# Mutating a nanobody against a Bacillus prophage endopeptidase tail protein

The nanobody covered a largely hydrophobic surface where helices met strands and loops, with charged side chains along its edges. That surface belonged to a Bacillus protein of the prophage endopeptidase tail family, possibly represented here by a single domain.

Target: TDDTTGKKSFTFTITKTQENAIEFDLLVIDNILFLDERKFNHQKYYITNVEVRQENNVLRKTVSASHIFSVLLINNYVTETASKKMTIKEAFDIALKGTPFKYVLKASASDFPSVEQENFGDGNSTELVDKIISDYGPELDVDNYKILVYKKIGQKINFTLDSRYNMPGISI

Starting nanobody: EVQLVESGGGLVQAGESLRLSCAASGSIATMNYAGWYRQPPGKQREGVAAILRSGRTVYAESVKGRFAISKANAKNTVYLQMNSLRPEDTAVYYCKVVKDLDIYWGQGTQVTVSS

Computed backbone of the complex, before any changes:
């Protein structure tokens, strides 16, 4: 996972017990997990992989999950193209077309000079956002459907970093 | 947004049966799963049964063989058939649906089983 692109994933291992049997059996591919992260609660993830192992009558699952940002953008295709000098805002407007995602600038407009784009578009939303990162240099974080656009993550203290961060909560 | 309304609770004697219904205001055919949870007096909410989109069912060990979860997609309703009820099954029973990346809970229905 890369903390500055907005792409988030996690993996965990869990052992089946009498107390968690329902939740354990619900861990299947394409089901949704809700993760309480240090900065943002109730983040939505799709289960992308489940590996089941049984040893000595103990049943375990290793579960991988990806944030909706990763999963939903790769599955959305943008047919619009544009060739012009484009602000980062205009580029995001094209890249996110057809998705429920919205961006929020956490930097001044002058931090991202306009870029002369040639045939920007005609690709999946992930590819287009990756190009925005390459061309404009933002660092991204995500809060479910909000894409937070920074000049550099950690430069602006407009949110609280919790020094007690340890173990994010996972629920299903 | 999905609203869930439970019904079918009540007072019964041990050994009797009840059928709980959870009516959804929207389609359940596309849900990830639905389930029944219960909160016994003075205790935390615990899972009872769940049914996946595929129809696969899962149960807490304490209710296997006595309870059966089912769904009727045409009626947008999830059911819990509770047989051979015991006093320890006394609880408020809640319906849960996970659909469209969100969790929905009903308001709960009281089930009381007297000895």
């Amino acid at each position: 996972t890369d903390d500055t692109t907005g792409k988030k994933s996690f993996t965990f291992t869990i052992t089946k017990t009498q107390e968690n049997a329902i939740e354990f059996d619900l861990l299947v591919i394409d089901n949704i997990l809700f993760l309480d992260e240090r900065k943002f609660n109730h983040q939505k993830y799709y289960i992308t992989n489940v590996e089941v192992r049984q040893e000595n009558n103990v049943l375990r699952k290793t579960v991988s999950a990806s944030h909706i940002f990763s999963v939903l953008l790769i599955n959305n295709y943008v047919t619009e193209t544009a060739s012009k000098k484009m602000t980062i805002k205009e580029a995001f407007d094209i890249a996110l077309k057809g998705t429920p995602f919205k961006y929020v600038l956490k930097a001044s407009a002058s931090d991202f000079p306009s870029v002369e784009q040639e045939n920007f578009g005609d690709g999946n939303s992930t590819e287009l956002v990756d190009k925005i990162i390459s061309d404009y240099g933002p660092e991204l974080d995500v809060d479910n459907y909000k894409i937070l656009v920074y000049k550099k993550i950690g430069q602006k203290i407009n949110f609280t970093l919790d020094s007690r961060y340890n173990m994010p909560g996972i629920s299903i | 947004e999905v609203q869930l309304v439970e019904s079918g609770g009540g007072l019964v004697q041990a050994g009797e049966s009840l059928r709980l219904s959870c009516a959804a205001s929207g389609s359940i055919a596309t849900m990830n799963y639905a389930g029944w949870y219960r909160q016994p007096p003075g205790k935390q909410r615990e899972g009872v049964a769940a049914i996946l989109r595929s129809g696969r069912t899962v149960y807490a060990e304490s209710v296997k063989g006595r309870f059966a979860i089912s769904k009727a997609n045409a009626k947008n309703t999830v059911y819990l058939q509770m047989n051979s009820l015991r006093p320890e099954d006394t609880a408020v029973y809640y319906c849960k649906v996970v659909k469209d990346l969100d969790i929905y809970w009903g308001q709960g229905t009281q089930v009381t089983v007297s000895s």

All structures and binding outcomes came from computation, and none was measured. Numbering ran sequentially along each chain, without an antibody scheme. Every mutation was in the nanobody, and each mutant was built from and compared with the reference, the best design so far.

## 1. p.Ala50Ile and p.Leu101Met

Ala50 in CDR2 rested on target Leu26. Leu101 in CDR3 lay against target Ile32, Lys44, Tyr46 and Ile68, its backbone hydrogen-bonded to Lys44. The modelled interface after both mutations was plausibly far less stable. No reliable pose emerged. Branched isoleucine may have crowded Leu26, but methionine's effect could not be separated.

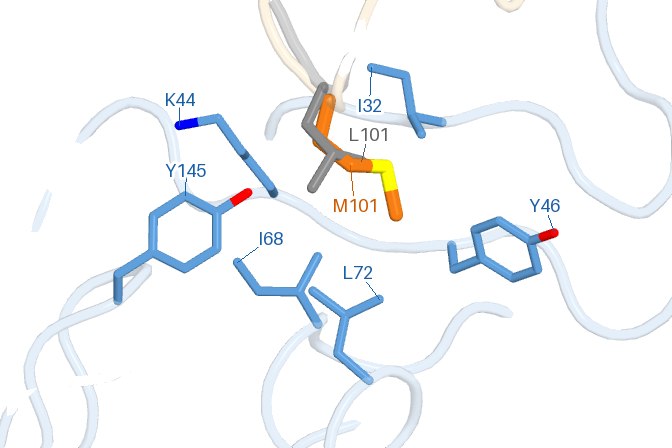
Close-up of p.Leu101Met near target Ile32, Lys44, Tyr46 and Ile68, with the old side chain gray, the new one orange and target residues blue. The close-ups each come from a single predicted structure, whose polar contacts are dashed; the discussion ignores those that don't recur across predictions.

## 2. p.Val58Trp and p.Ile103Leu

Val58 in CDR2 met the target helix at Ile22 and Asp25, while Ile103 in CDR3 touched target Phe34. It seemed that these mutations left predicted affinity much lower. The mutant could not be placed with confidence. Tryptophan's bulk or leucine's different branching could have spoiled the fit.

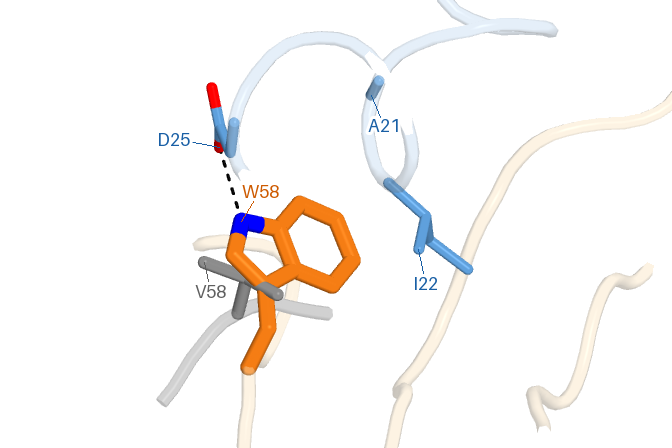
Position 58 with p.Val58Trp, beside target Ala21, Ile22 and Asp25.

## 3. p.Asn32His and p.Val58Ile

Asn32 in CDR1 only grazed target Asp30, Asn31 and Ile32, and Val58 sat on target Ile22 and Asp25. Given these mutations, the mutant was expected to surpass the reference in binding. His32 packed against target Ile32, and Ile58 additionally reached target Leu26, which nanobody Leu52 no longer touched. Either larger side chain may have buried more hydrophobic surface. Both were carried forward.

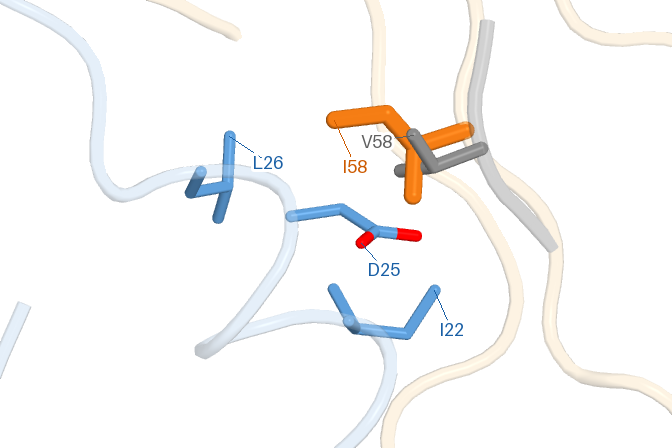
The p.Val58Ile mutation against target Ile22, Asp25 and Leu26.

## 4. p.His32Phe and p.Ser54Asp

His32 touched target Ile32, whereas Ser54 in CDR2 had no lasting contact. The prediction flagged this mutant as probably indistinguishable from the reference, which was kept. Phe32 added target Tyr46, Asp54 stayed free, and Leu101 reached target Tyr145. The salt bridge from nanobody Asp102 to target Lys44 disappeared, perhaps offsetting the extra packing.

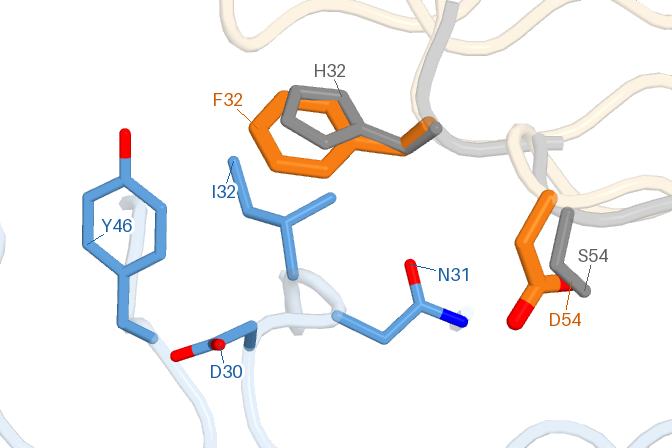
Mutations p.His32Phe and p.Ser54Asp, with target Asp30, Asn31, Ile32 and Tyr46.

## 5. p.Tyr33Ala and p.Asp100Leu

Tyr33 in CDR1 lay against target Leu26, Asn31 and Ile172 and hydrogen-bonded to the Ile172 backbone. Asp100 in CDR3 had no steady partner. The computed annotation was strongly affinity-reducing. With no dependable pose to inspect, loss of the well-connected tyrosine was the likelier cause.

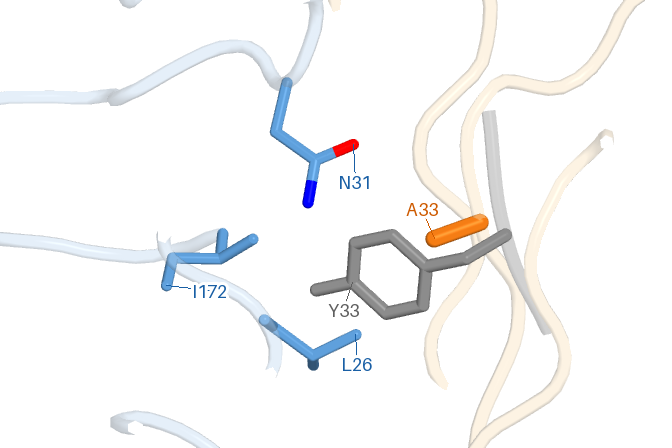
The p.Tyr33Ala site among target Leu26, Asn31 and Ile172.

## 6. p.Tyr33Ala

Here the tyrosine spanning target Leu26, Asn31 and Ile172 was replaced alone. The predicted interface was plausibly far less stable. Again no pose held, so this mutation sufficed to explain the previous result. A methyl group probably left too much space unfilled.

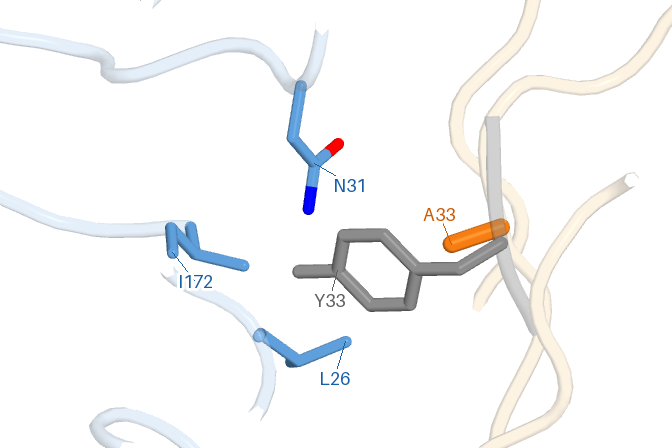
The single mutation p.Tyr33Ala, with target Leu26, Asn31 and Ile172.

## 7. p.Asp102Leu

Asp102 in CDR3 formed a salt bridge with target Lys44. It seemed that leucine left predicted affinity where it was, and aspartate was retained. Leu102 merely brushed Lys44. The bridge apparently contributed little, as is common when water competes for surface charges.

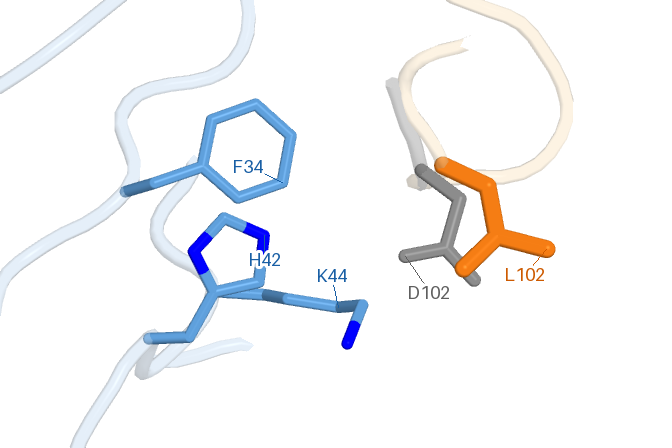
Position 102 with p.Asp102Leu, near target Phe34, His42 and Lys44.

## 8. p.Ala50Gln and p.Lys96Ile

Ala50 touched target Leu26, and Lys96 in CDR3 hydrogen-bonded to the backbone of target Ile172. Given both mutations, the mutant was expected to fall far short of the reference. Its placement was unreliable. Glutamine may have been too large, and isoleucine's side chain could not supply lysine's hydrogen bond; either could have been responsible.

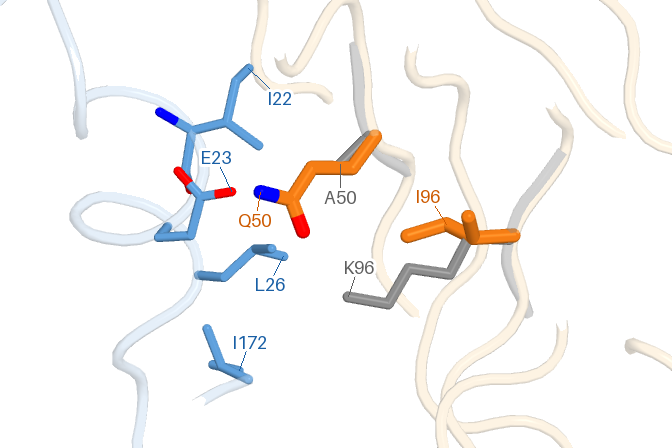
Mutations p.Ala50Gln and p.Lys96Ile laid onto the earlier design's pose, with target Ile22, Glu23, Leu26 and Ile172.

## 9. p.Tyr33Pro

This mutation again replaced the ring touching target Leu26, Asn31 and Ile172. The mutant was flagged as probably much looser than the reference in the model. No convincing complex formed. Proline presumably lacked the reach, like alanine, and may also have distorted the backbone.

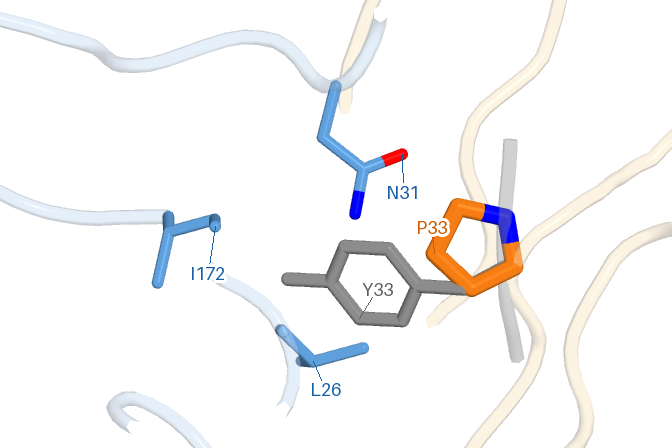
The p.Tyr33Pro mutation facing target Leu26, Asn31 and Ile172.

## 10. p.Ala50Ser and p.Arg56Ser

Ala50 rested on target Leu26, while Arg56 in CDR2 skimmed target Asp25 and Val28. The predicted annotation was affinity-neutral, so the reference stood. Ser50 lightly touched target Ile22 and Leu26, and Ser56 had no persistent contact. This suggested that position 50 accepted another small residue and that the arginine was dispensable.

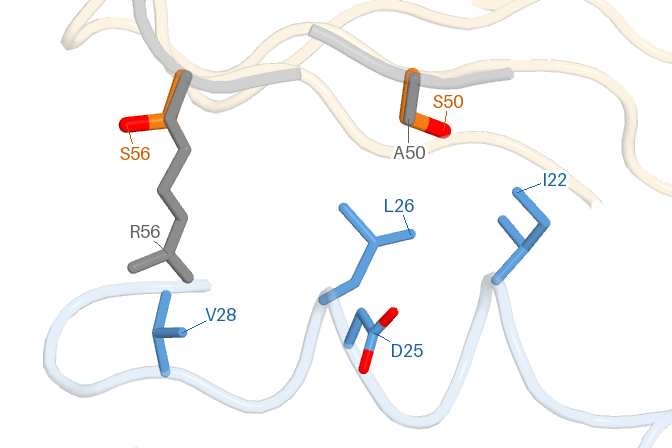
Mutations p.Ala50Ser and p.Arg56Ser, with target Ile22, Asp25, Leu26 and Val28.

## 11. p.Tyr33Glu and p.Leu101Tyr

Tyr33 spanned target Leu26, Asn31 and Ile172. Leu101 touched target Ile32, Lys44 and Tyr46, with a backbone hydrogen bond to Lys44. The modelled interface was plausibly as stable as before, and neither mutation was kept.

Glu33 still reached Leu26 and hydrogen-bonded to Asn31. Tyr101 met target Ile32, Ile68 and Leu72 but lost the backbone bond, while nanobody Val98 gained target Ile32. Glutamate's length may have preserved packing that alanine could not, or Tyr101 may have compensated.

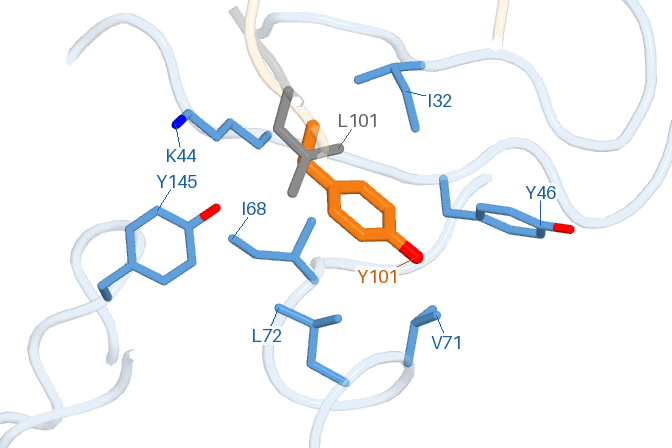
The p.Leu101Tyr mutation among target residues including Ile32, Tyr46, Ile68 and Leu72.

## 12. p.Leu101Arg

Leu101, lying on target Ile32, Lys44 and Tyr46, was now changed alone. It seemed that arginine left predicted affinity higher. Arg101 kept the backbone bond to Lys44, packed against target Ile32, Tyr46 and Leu72, and hydrogen-bonded to target Tyr46 and Tyr145. Nanobody His32 also gained Tyr46. Arginine probably suited this pocket because its hydrocarbon stem covered nonpolar surface while its tip reached the tyrosines. This mutant became the reference.

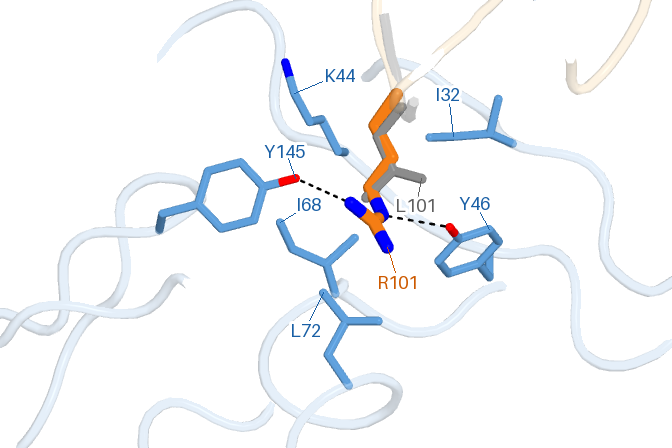
The p.Leu101Arg mutation with target Ile32, Lys44, Tyr46, Leu72 and Tyr145.

## 13. p.His32Ser and p.Arg56Trp

His32 touched target Ile32 and Tyr46, and Arg56 was in marginal contact with target Asp25 and Val28. Given these mutations, binding was expected to fall well below that of the reference. No trustworthy pose remained. Serine may have surrendered useful packing, or tryptophan may have obstructed the interface edge.

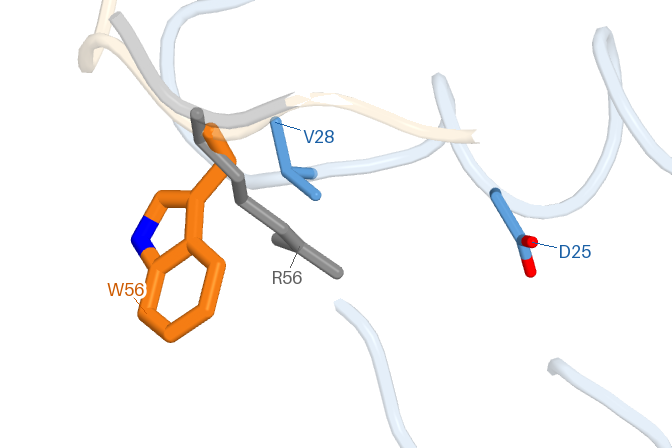
The p.Arg56Trp mutation laid onto the earlier design's pose, beside target Asp25 and Val28.

## 14. p.Tyr59Gly and p.Ile103Leu

Tyr59 in CDR2 only grazed target Ile22, and Ile103 sat on target Phe34. The prediction flagged the mutant as probably far looser than the reference. Gly59 and Leu103 kept those same contacts, which therefore did not explain the loss. Glycine may have loosened the nanobody's structure, although the earlier mutant containing Leu103 had also fared badly.

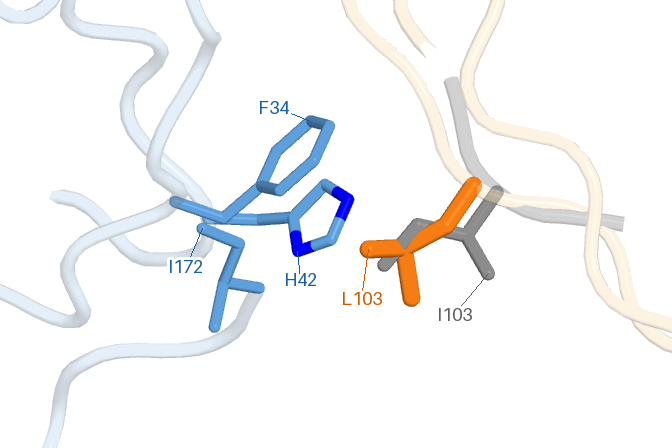
The p.Ile103Leu mutation near target Phe34, His42 and Ile172.

## 15. p.Tyr33Asn and p.Arg101Leu

Tyr33 covered target Leu26, Asn31 and Ile172, while Arg101 hydrogen-bonded to target Lys44, Tyr46 and Tyr145. The computed annotation was affinity-reducing. Asn33 kept Leu26 and hydrogen-bonded to Asn31 but lost Ile172. Leu101 shifted onto target Lys44, Asn144 and Tyr145, its backbone now bonded to target His42. Undoing the arginine probably accounted for some of the decline, with asparagine's share unresolved.

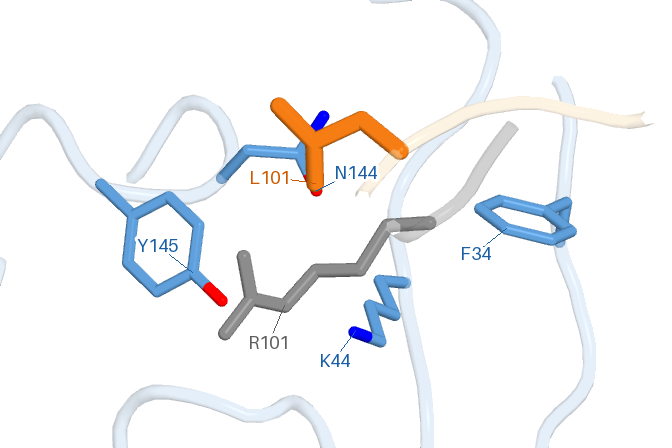
The p.Arg101Leu mutation, with the old binder laid onto the new pose, near target Phe34, Lys44, Asn144 and Tyr145.

## 16. p.Tyr33Trp and p.Ile58Phe

Tyr33 packed against target Leu26, Asn31 and Ile172, bonding to the Ile172 backbone. Ile58 touched target Ile22, Asp25 and Leu26. The predicted interface after these mutations was plausibly more stable. Trp33 retained Leu26 and Ile172 without the hydrogen bond, and Phe58 retained Asp25 and Leu26. Broader rings may have covered this hydrophobic patch better, though neither was tested alone. Both entered the reference.

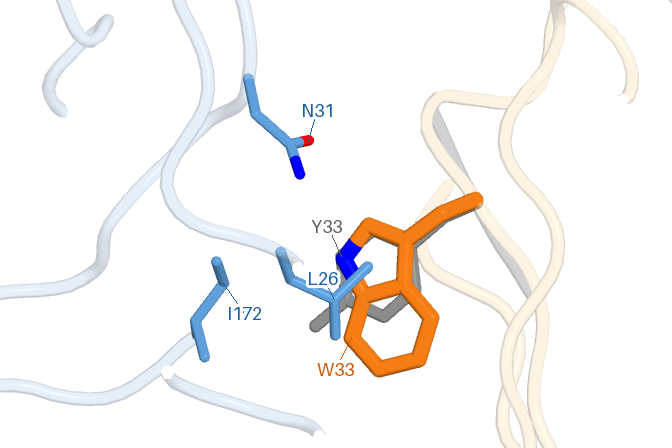
The p.Tyr33Trp mutation against target Leu26, Asn31 and Ile172.

## 17. p.His32Gln

His32 rested on target Ile32 and Tyr46. It seemed that glutamine left predicted affinity about where it was, and histidine stayed. Gln32 only brushed target Asp30 and Asn31, and nanobody Val98 lost contact with target Phe34. Packing from position 32 therefore appeared inessential in this background.

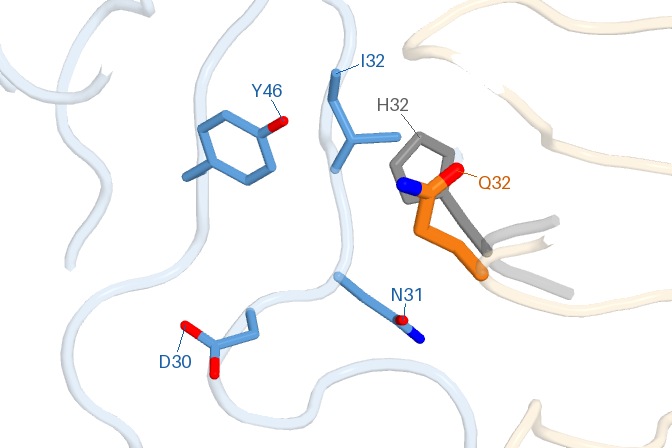
Position 32 with p.His32Gln, beside target Asp30, Asn31, Ile32 and Tyr46.

## 18. p.Ile103Thr

Ile103 lay against target Phe34. Given threonine there, the mutant was expected to bind far more weakly than the reference. Thr103 scarcely reached Phe34. Arg101 gained target Asn144 but lost target Ile32 and its hydrogen bonds to Lys44 and Tyr46. The smaller, polar side chain apparently removed a support that positioned CDR3.

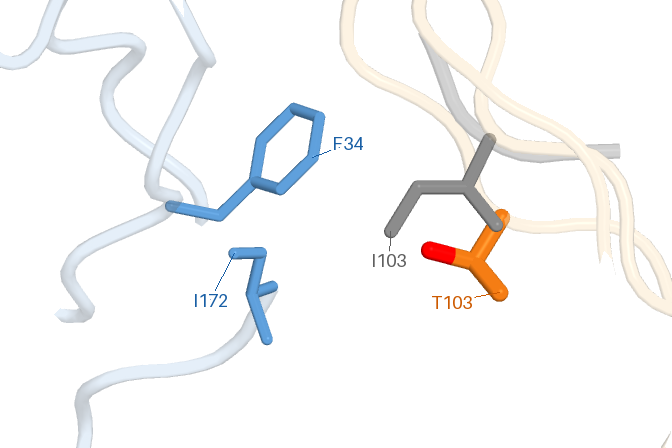
The p.Ile103Thr mutation near target Phe34 and Ile172.

## The final design and the target's preferences

Mutant 16 was the best overall, carrying p.Asn32His, p.Tyr33Trp, p.Val58Phe and p.Leu101Arg. Its modelled interface was confident, and its predicted binding far exceeded that of the starting nanobody.

Final nanobody: EVQLVESGGGLVQAGESLRLSCAASGSIATMHWAGWYRQPPGKQREGVAAILRSGRTFYAESVKGRFAISKANAKNTVYLQMNSLRPEDTAVYYCKVVKDRDIYWGQGTQVTVSS

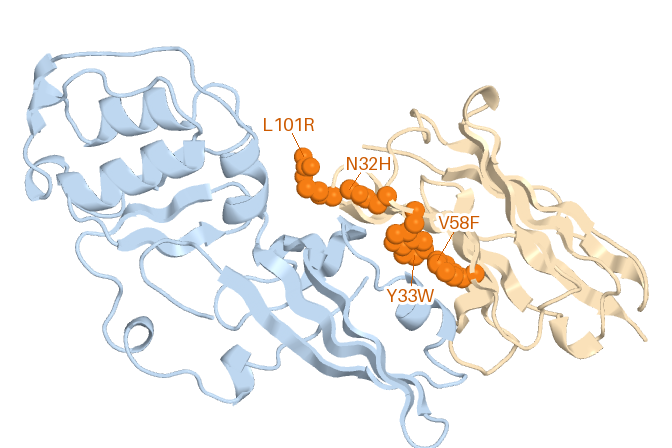
The whole final complex, with the target pale blue, the nanobody pale orange and side chains differing from the start as orange spheres.

Around target Leu26 and Ile172, the predictions favored large hydrophobic side chains, best represented by nanobody Trp33 and Phe58 together, beside a small residue at position 50. In CDR3 they favored Arg101, combining packing with hydrogen bonds to target Tyr46 and Tyr145, and Ile103 against target Phe34. Nanobody Lys96 bonded to the target Ile172 backbone and framework Tyr37 to target Glu23, though neither was tested in isolation. Nanobody position 32 accepted several side chains, and the Asp102 salt bridge appeared optional.

The predictions argued most clearly against alanine or proline at nanobody position 33 and threonine at 103. Larger residues at 50, tryptophan at 56 or 58, serine at 32, glycine at 59, isoleucine at 96 and leucine at 103 also warranted caution, but each appeared only alongside another mutation.